Substitutions in a nanobody against bacterial glutaredoxin 2

Target, glutaredoxin 2: MKILYFKNDKCSVCEAMLPKIKKVADDYNIDFEVIDVIKNPEIAGQNLVLTVPTVLFVDNGTELTRFARNFSVSEIVSFIERYLEFVNN

Starting nanobody, numbered sequentially along the chain: QVQLQESGGGLVQPGGSLRLSCAASGDTSYFIRVGWYRQSPGKQRELVATIKRRGGTDHVYSVKGRFTISRENAKNAWYLQMNSLKPEDTGVYYCHADDLPGNDSWGQGTQVTVSS

Predicted structure:
Amino acid sequence: MKILYFKNDKCSVCEAMLPKIKKVADDYNIDFEVIDVIKNPEIAGQNLVLTVPTVLFVDNGTELTRFARNFSVSEIVSFIERYLEFVNN
Amino acid sequence: QVQLQESGGGLVQPGGSLRLSCAASGDTSYFIRVGWYRQSPGKQRELVATIKRRGGTDHVYSVKGRFTISRENAKNAWYLQMNSLKPEDTGVYYCHADDLPGNDSWGQGTQVTVSS
Repeated sequence: MKILYFKNDKCSVCEAMLPKIKKVADDYNIDFEVIDVIKNPEIAGQNLVLTVPTVLFVDNGTELTRFARNFSVSEIVSFIERYLEFVNN
Repeated sequence: QVQLQESGGGLVQPGGSLRLSCAASGDTSYFIRVGWYRQSPGKQRELVATIKRRGGTDHVYSVKGRFTISRENAKNAWYLQMNSLKPEDTGVYYCHADDLPGNDSWGQGTQVTVSS
């Protein structure tokens, strides 16, 4: 499973949230990639990313879920814990 | 979205047996667990048994030794074997799947009636 974090440089919420989401990904040993939507409009378009920040969870090229606009770090942690339950079940 | 369909309910005498089936249509590869629930008239829906992705099972005390949850080797069907049925087992039995993306799925239910 991999986390795609969509942002741009003018998004203050994106800049504040990024280190928090990255720390969670690192703590759980989850692959994490930052995608600037201005530099990568094709990737944002292919994933239908309409707002930033957007956190996209993918597995083998398939979207599992996404978080956009009004989400919390705790919601990200909760989904990671459900994924670990799936893996360890 | 996965769809679940139960079958195998019916009328049976006390001490009899039934086998409930739950068939899934769609992608089941992210199921964390499947469960059987039942609802008796005038009561809330209650858990009966669960089976985890790797096959671990759990049963409520009232059905231990009588009911067995299992899955088909092809991963698209689950069963509840119900033996030594009692009148208090009467109710609508529902299949439930807990899916990793958080899209819980419920079947429509199958009636089980245990009566002389």

All structures here, and every gain, loss or tie in binding, are computed rather than measured.

The first candidate is R53L, in CDR2 of the starting nanobody, which serves as the reference. Arg53 hydrogen-bonds to the backbone of target Phe86 and Val87, lies against Phe86 and reaches Asn89 through its own backbone. The binder bearing R53L is predicted to stick far worse than the reference. No reliable pose emerges. Leucine has no side-chain donors, so the likely cost is the hydrogen bonding to the end of the target's helix.

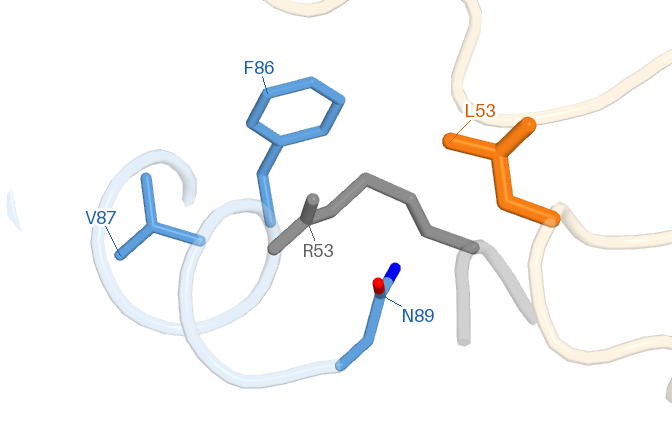
R53L near target Phe86, Val87 and Asn89, with the old side chain gray, the new one orange and target residues blue. The close-ups each come from a single predicted structure, whose polar contacts are dashed; the discussion ignores those that don't recur across predictions.

R54H changes the neighboring arginine, which hydrogen-bonds to the backbone of target Val87 and rests against Asn89. This candidate is a much weaker predicted hit than the reference. His54 still touches Asn89 but loses the Val87 bond, and binder Ile32 loses its own bond to Asn89. Histidine may be too short to reach the backbone as arginine does.

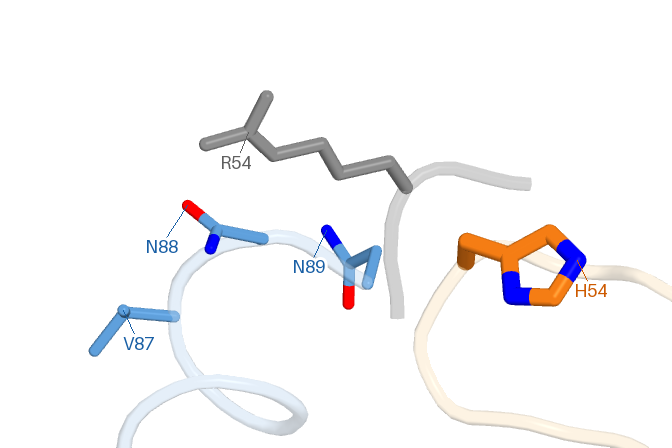
R54H beside target Val87, Asn88 and Asn89.

I32L/P101F alters two loops. In CDR1, Ile32 contacts target Glu85 and Phe86 and makes a backbone hydrogen bond to Asn89; in CDR3, Pro101 touches target Leu64. We'd expect binding to be stronger than the reference's. Leu32 lies against Arg82, Glu85 and Phe86, while Phe101 reaches target Thr65 and Phe79. Binder Arg54 gains a backbone bond with Asn89, although Leu32 lacks one and binder Tyr30 leaves target Asp59 and Leu64. Better nonpolar coverage is a plausible cause, but the two contributions cannot be separated. This becomes the reference.

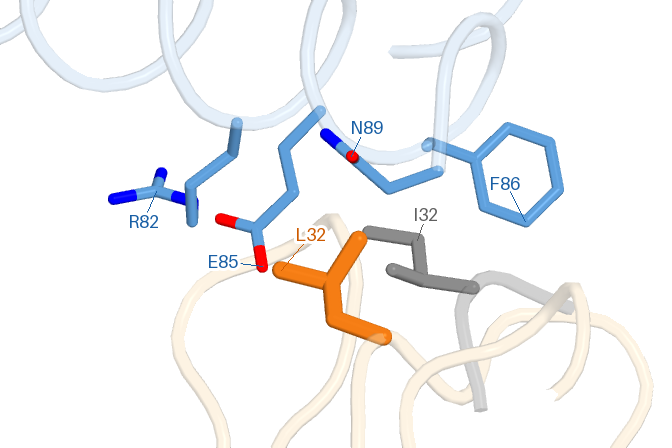
I32L with target Arg82, Glu85, Phe86 and Asn89.

L32I/F101S restores isoleucine where Leu32 meets target Arg82, Glu85 and Phe86, and replaces the ring lying on Thr65 and Phe79. The modelled binder holds the target far less well than the reference. Ile32 keeps the same partners, whereas Ser101 only grazes target Arg82. The missing ring is the likelier cause, though both positions changed.

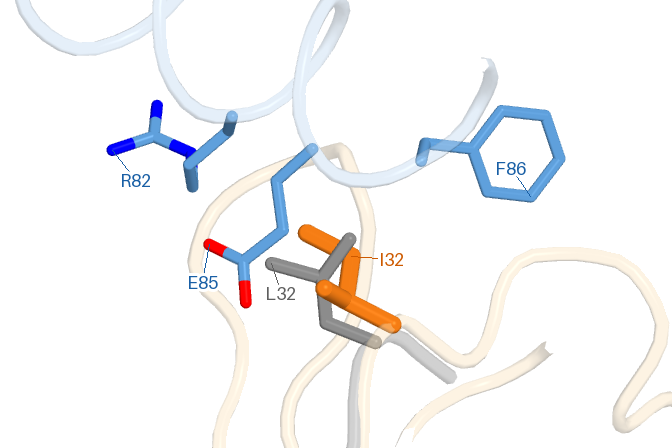
L32I against target Arg82, Glu85 and Phe86.

R54I/F101L replaces Arg54, bonded to target Val87 and Asn89, and Phe101, which covers target Thr65 and Phe79. The prediction is a much weaker hit than the reference. The complex has no dependable pose. Losing either the arginine's donors or the aromatic surface could be responsible.

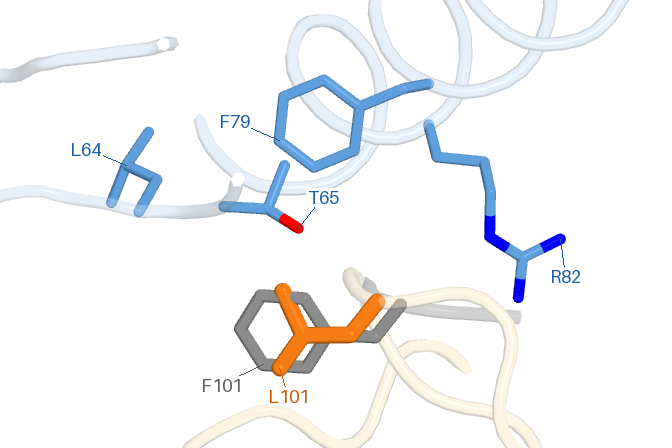
F101L near target Leu64, Thr65, Phe79 and Arg82.

L100R/F101T changes adjacent CDR3 residues. Leu100 sits among target Phe79, Arg82, Tyr83 and Phe86, with a backbone bond to Arg82, and Phe101 contacts Thr65 and Phe79. Expected binding is far weaker than the reference's. No convincing complex forms in the model. A positive charge probably fits poorly among aromatic rings and beside Arg82, and threonine offers little of phenylalanine's surface.

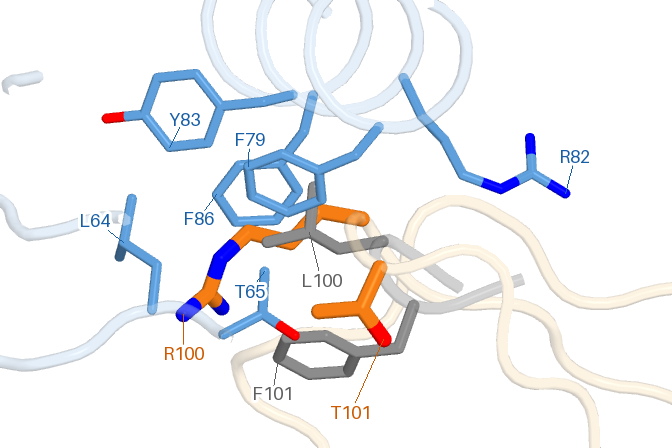
L100R/F101T with target Leu64, Thr65, Phe79, Arg82, Tyr83 and Phe86.

L32I/R54N changes Leu32, on target Arg82, Glu85 and Phe86, together with Arg54, on Val87 and Asn89. This binder is predicted to stick less well than the reference. Ile32 again keeps its partners. Asn54 retains the Asn89 contacts but not the Val87 bond, and binder Lys52 comes away from Asn89. Shorter reach at 54 may be the problem. Because this loss is smaller than that of L32I/F101S, serine probably contributed much of the earlier one.

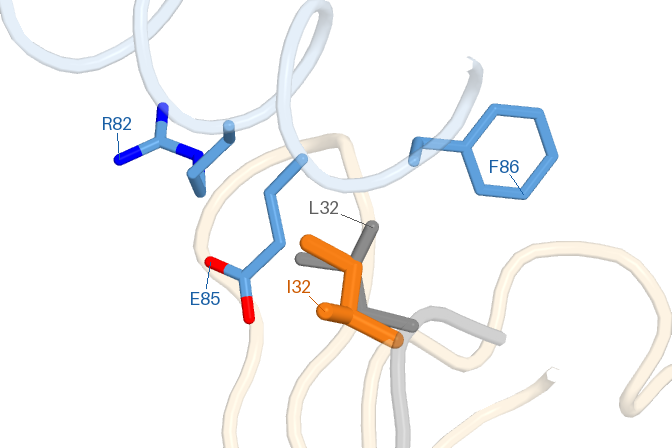
L32I beside target Arg82, Glu85 and Phe86.

R33N/G102R replaces Arg33 in CDR1, which forms a salt bridge with target Glu85, and Gly102 in CDR3, which scarcely meets target Arg82. The candidate is a stronger computed hit than the reference. Asn33 gives up the bridge and only brushes target Asn89, while Arg102 lies against Arg82 despite their like charges. Binder Asp98 gains a salt bridge to Arg82, Asp99 takes over from Leu100 in making a backbone bond to it, and Tyr30 returns to target Leu64. A better-seated CDR3 may explain the gain, though neither substitution is isolated. Both enter the reference.

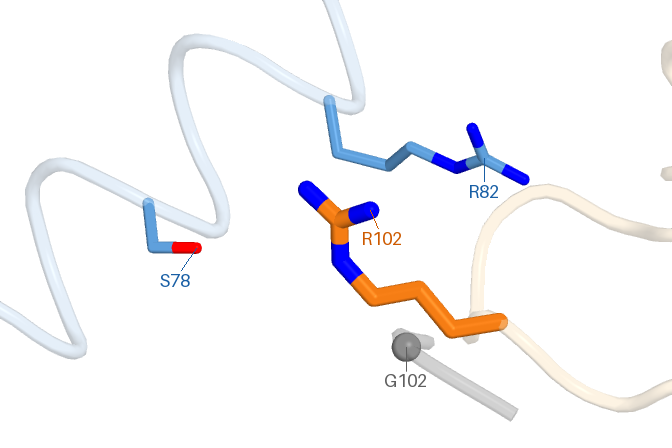
G102R near target Ser78 and Arg82.

G56N changes a CDR2 glycine that has no persistent contact with the target. We'd expect binding on par with the reference's. Asn56 makes no lasting contact either, which probably explains the tie. The reference keeps glycine.

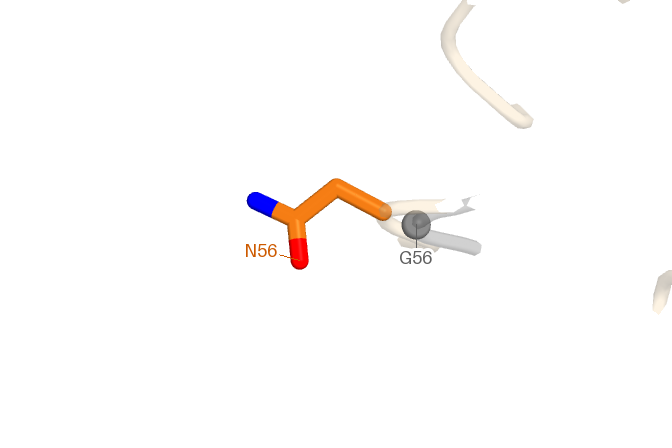
G56N, with no target residue close enough to be drawn.

L32K/D98W replaces Leu32, which rests on target Arg82, Glu85 and Phe86, and CDR3 Asp98, the salt-bridge partner of Arg82. The binder is predicted to attach far more weakly than the reference. Its pose is uncertain. Lysine brings a positive charge toward Arg82 while tryptophan removes a negative one and adds bulk, and either could disrupt the fit.

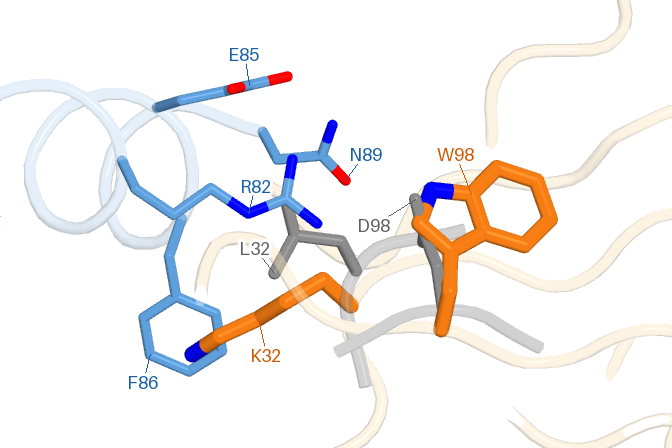
L32K/D98W laid onto the earlier design's pose, with target Arg82, Glu85, Phe86 and Asn89.

R54F/D98L replaces Arg54, now in contact with target Val87, Asn88 and Asn89, and again Asp98, paired with target Arg82. The modelled hit is weaker than the reference. Phe54 lies against the same residues but cannot donate the Val87 bond. Leu98 finds no steady partner, and binder Leu32 and Asp99 also lose contact with Arg82. Nonpolar side chains seem poor replacements for this polar pair, though their separate costs are unknown.

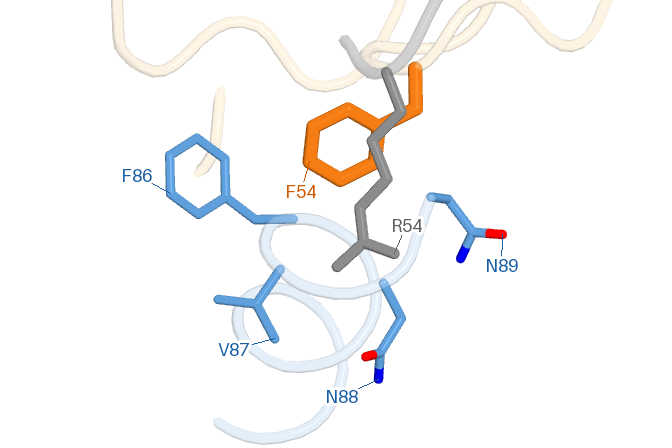
R54F with target Phe86, Val87, Asn88 and Asn89.

L32Y puts a ring in place of the leucine on target Arg82, Glu85 and Phe86. Binding is expected to be weaker than the reference's. Tyr32 keeps those partners and adds target Asn89, to which binder Asn33 also bonds, but the salt bridge from binder Asp98 to Arg82 disappears. The larger side chain may disturb the seating around Arg82, so added contacts need not mean a better fit.

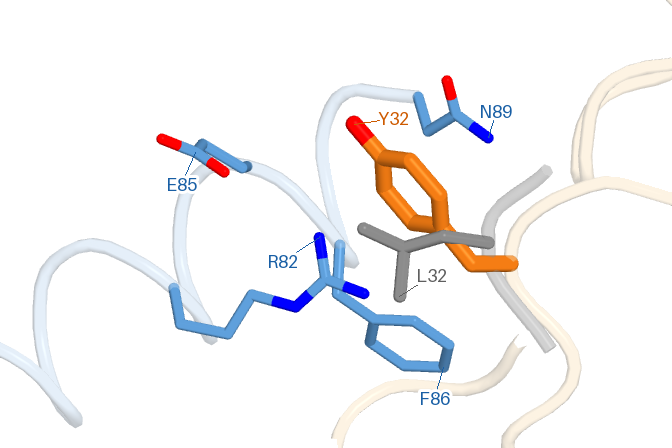
L32Y against target Arg82, Glu85, Phe86 and Asn89.

F101L alone changes the ring that now touches target Leu64, Thr65 and Phe79. This binder is predicted to stick far worse than the reference. Leu101 keeps Leu64 and Phe79 and loses only Thr65, a modest change for so large a drop. Hydrophobicity alone appears insufficient here, and a broad, flat side chain may be what matters.

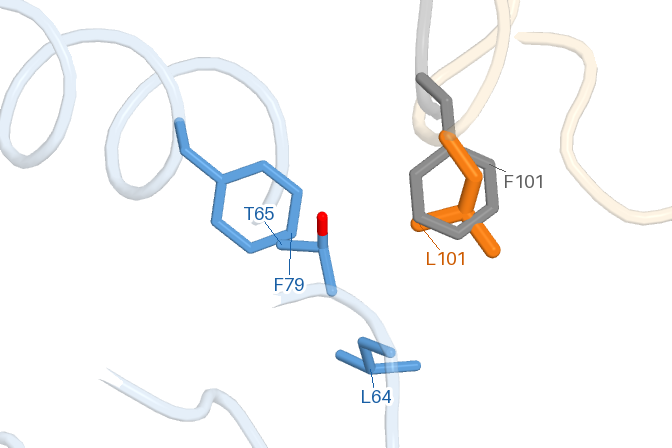
F101L beside target Leu64, Thr65 and Phe79.

F101W replaces the same phenylalanine on target Leu64, Thr65 and Phe79. The result is a stronger predicted hit than the reference. Trp101 gives up Thr65 and Phe79 but lies on Leu64 and hydrogen-bonds to its backbone. Binder Asn33 gains a bond to target Asn89, and Leu100 a backbone bond to target Arg82. The indole likely helps by pairing an aromatic face with a donor for the edge of the target's strand; the Thr65 contact itself seems dispensable. This is the new reference.

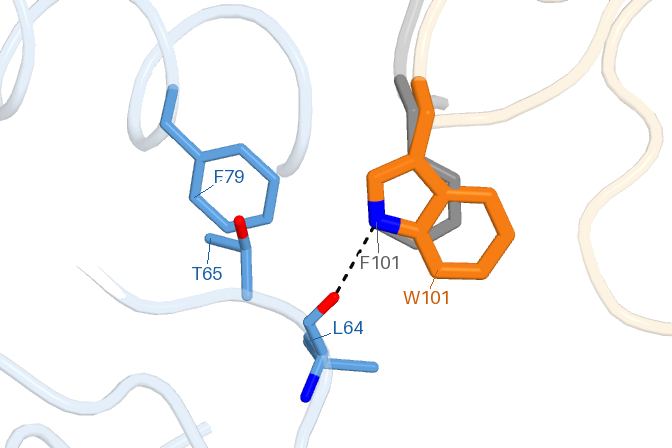
F101W near target Leu64, Thr65 and Phe79.

K52R/R102Y changes Lys52 in CDR2, which touches target Asn89, and Arg102, which lies against target Arg82. We'd expect binding comparable to the reference's. Both new residues keep those partners. The like-charge pairing is gone, but so are the binder's Asp98 bridge to Arg82 and its Arg54 bond to target Val87. These effects may cancel, and neither lost bond looks indispensable. The reference is unchanged.

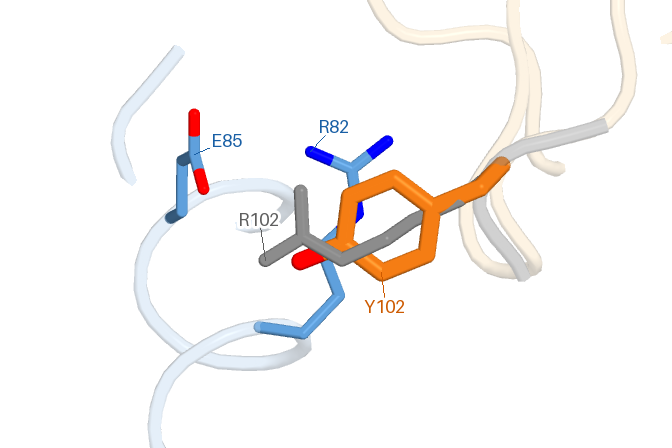
R102Y with target Arg82 and Glu85.

R53Q/R102K replaces Arg53, which contacts target Phe86 and Asn89 and bonds to the Val87 backbone, and Arg102, on target Arg82. The binder is modelled as holding less well than the reference. Gln53 retains only Asn89, and binder Asn33 loses its bond to that residue, while Lys102 still touches Arg82. Position 53 is the likelier cause, in line with R53L, although it is not isolated here.

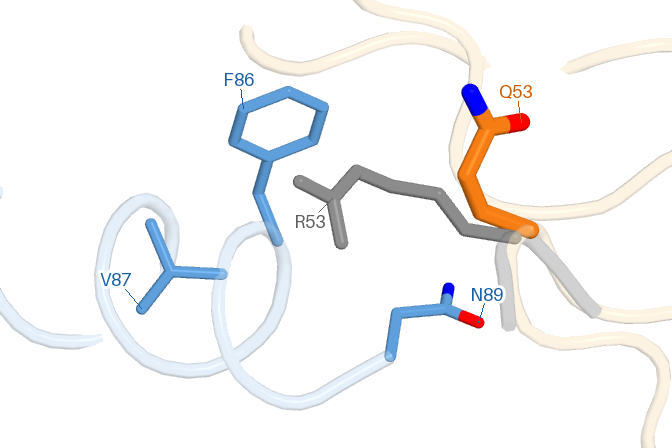
R53Q near target Phe86, Val87 and Asn89.

L32G/L100M changes two leucines that share target Arg82 and Phe86. Leu32 also meets Glu85 and Asn89, and Leu100 meets Leu64, Phe79 and Tyr83. This is a far weaker computed hit than the reference. Gly32 hardly reaches the target, and Met100 keeps the nonpolar partners but loses Arg82. The Val87 bonds of binder Arg53 and Arg54 vanish, as does the Asp98 salt bridge. The gap left at 32 plausibly loosens the whole interface, though methionine may contribute.

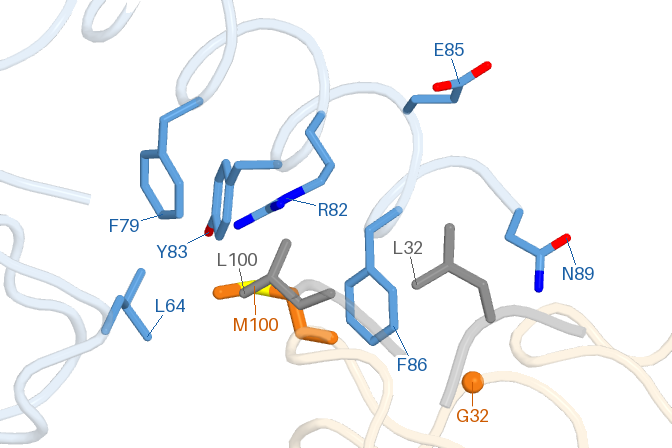
L32G/L100M with target Leu64, Phe79, Arg82, Tyr83, Glu85, Phe86 and Asn89.

L100K changes only the leucine surrounded by target Leu64, Phe79, Arg82, Tyr83 and Phe86. Expected binding is far weaker than the reference's. The model settles on no trustworthy pose. As with arginine here, the likely problem is a positive charge in a largely nonpolar site next to Arg82.

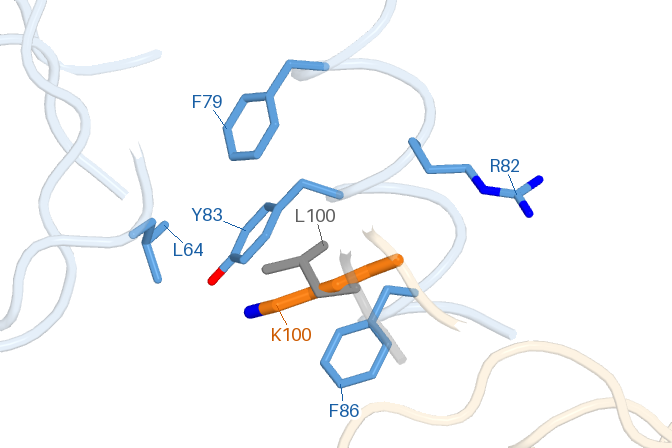
L100K among target Leu64, Phe79, Arg82, Tyr83 and Phe86.

The best design is the reference established by F101W, which carries I32L/R33N/P101W/G102R relative to the start. It is predicted to bind far better than the starting nanobody, and its interface is modelled with confidence.

Final sequence: QVQLQESGGGLVQPGGSLRLSCAASGDTSYFLNVGWYRQSPGKQRELVATIKRRGGTDHVYSVKGRFTISRENAKNAWYLQMNSLKPEDTGVYYCHADDLWRNDSWGQGTQVTVSS

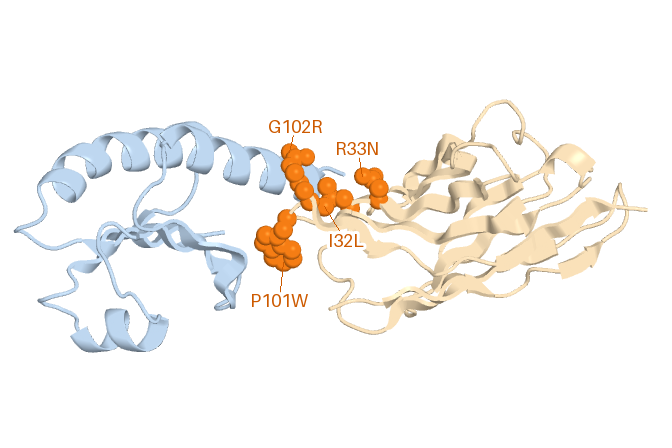
The whole final complex, with the target pale blue, the binder pale orange and side chains that differ from the start as orange spheres.

The predictions favor a binder that covers the target's C-terminal helix and the adjacent strand at Leu64. Binder position 100 suits leucine, set among target Leu64, Phe79, Tyr83 and Phe86. Position 101 favors a large aromatic, best of all tryptophan with its bond to the Leu64 backbone. Position 32 suits a medium aliphatic side chain against target Arg82, Glu85 and Phe86, with binder Tyr30 also covering Leu64 and Phe86.

At the helix end, the predictions favor arginines at binder 53 and 54, long donors that reach the target's Val87 backbone. Binder Asp98 complements target Arg82, although its salt bridge can be lost without a net penalty. Asn33 and Arg102 help as a pair, so the original bridge to target Glu85 appears unnecessary. Binder positions 52, 56 and 102 show some tolerance. The substitutions to avoid are positive charge at 100, smaller nonaromatic side chains at 101, shorter or nonpolar replacements at 53 and 54, and tyrosine or, probably, glycine or lysine at 32.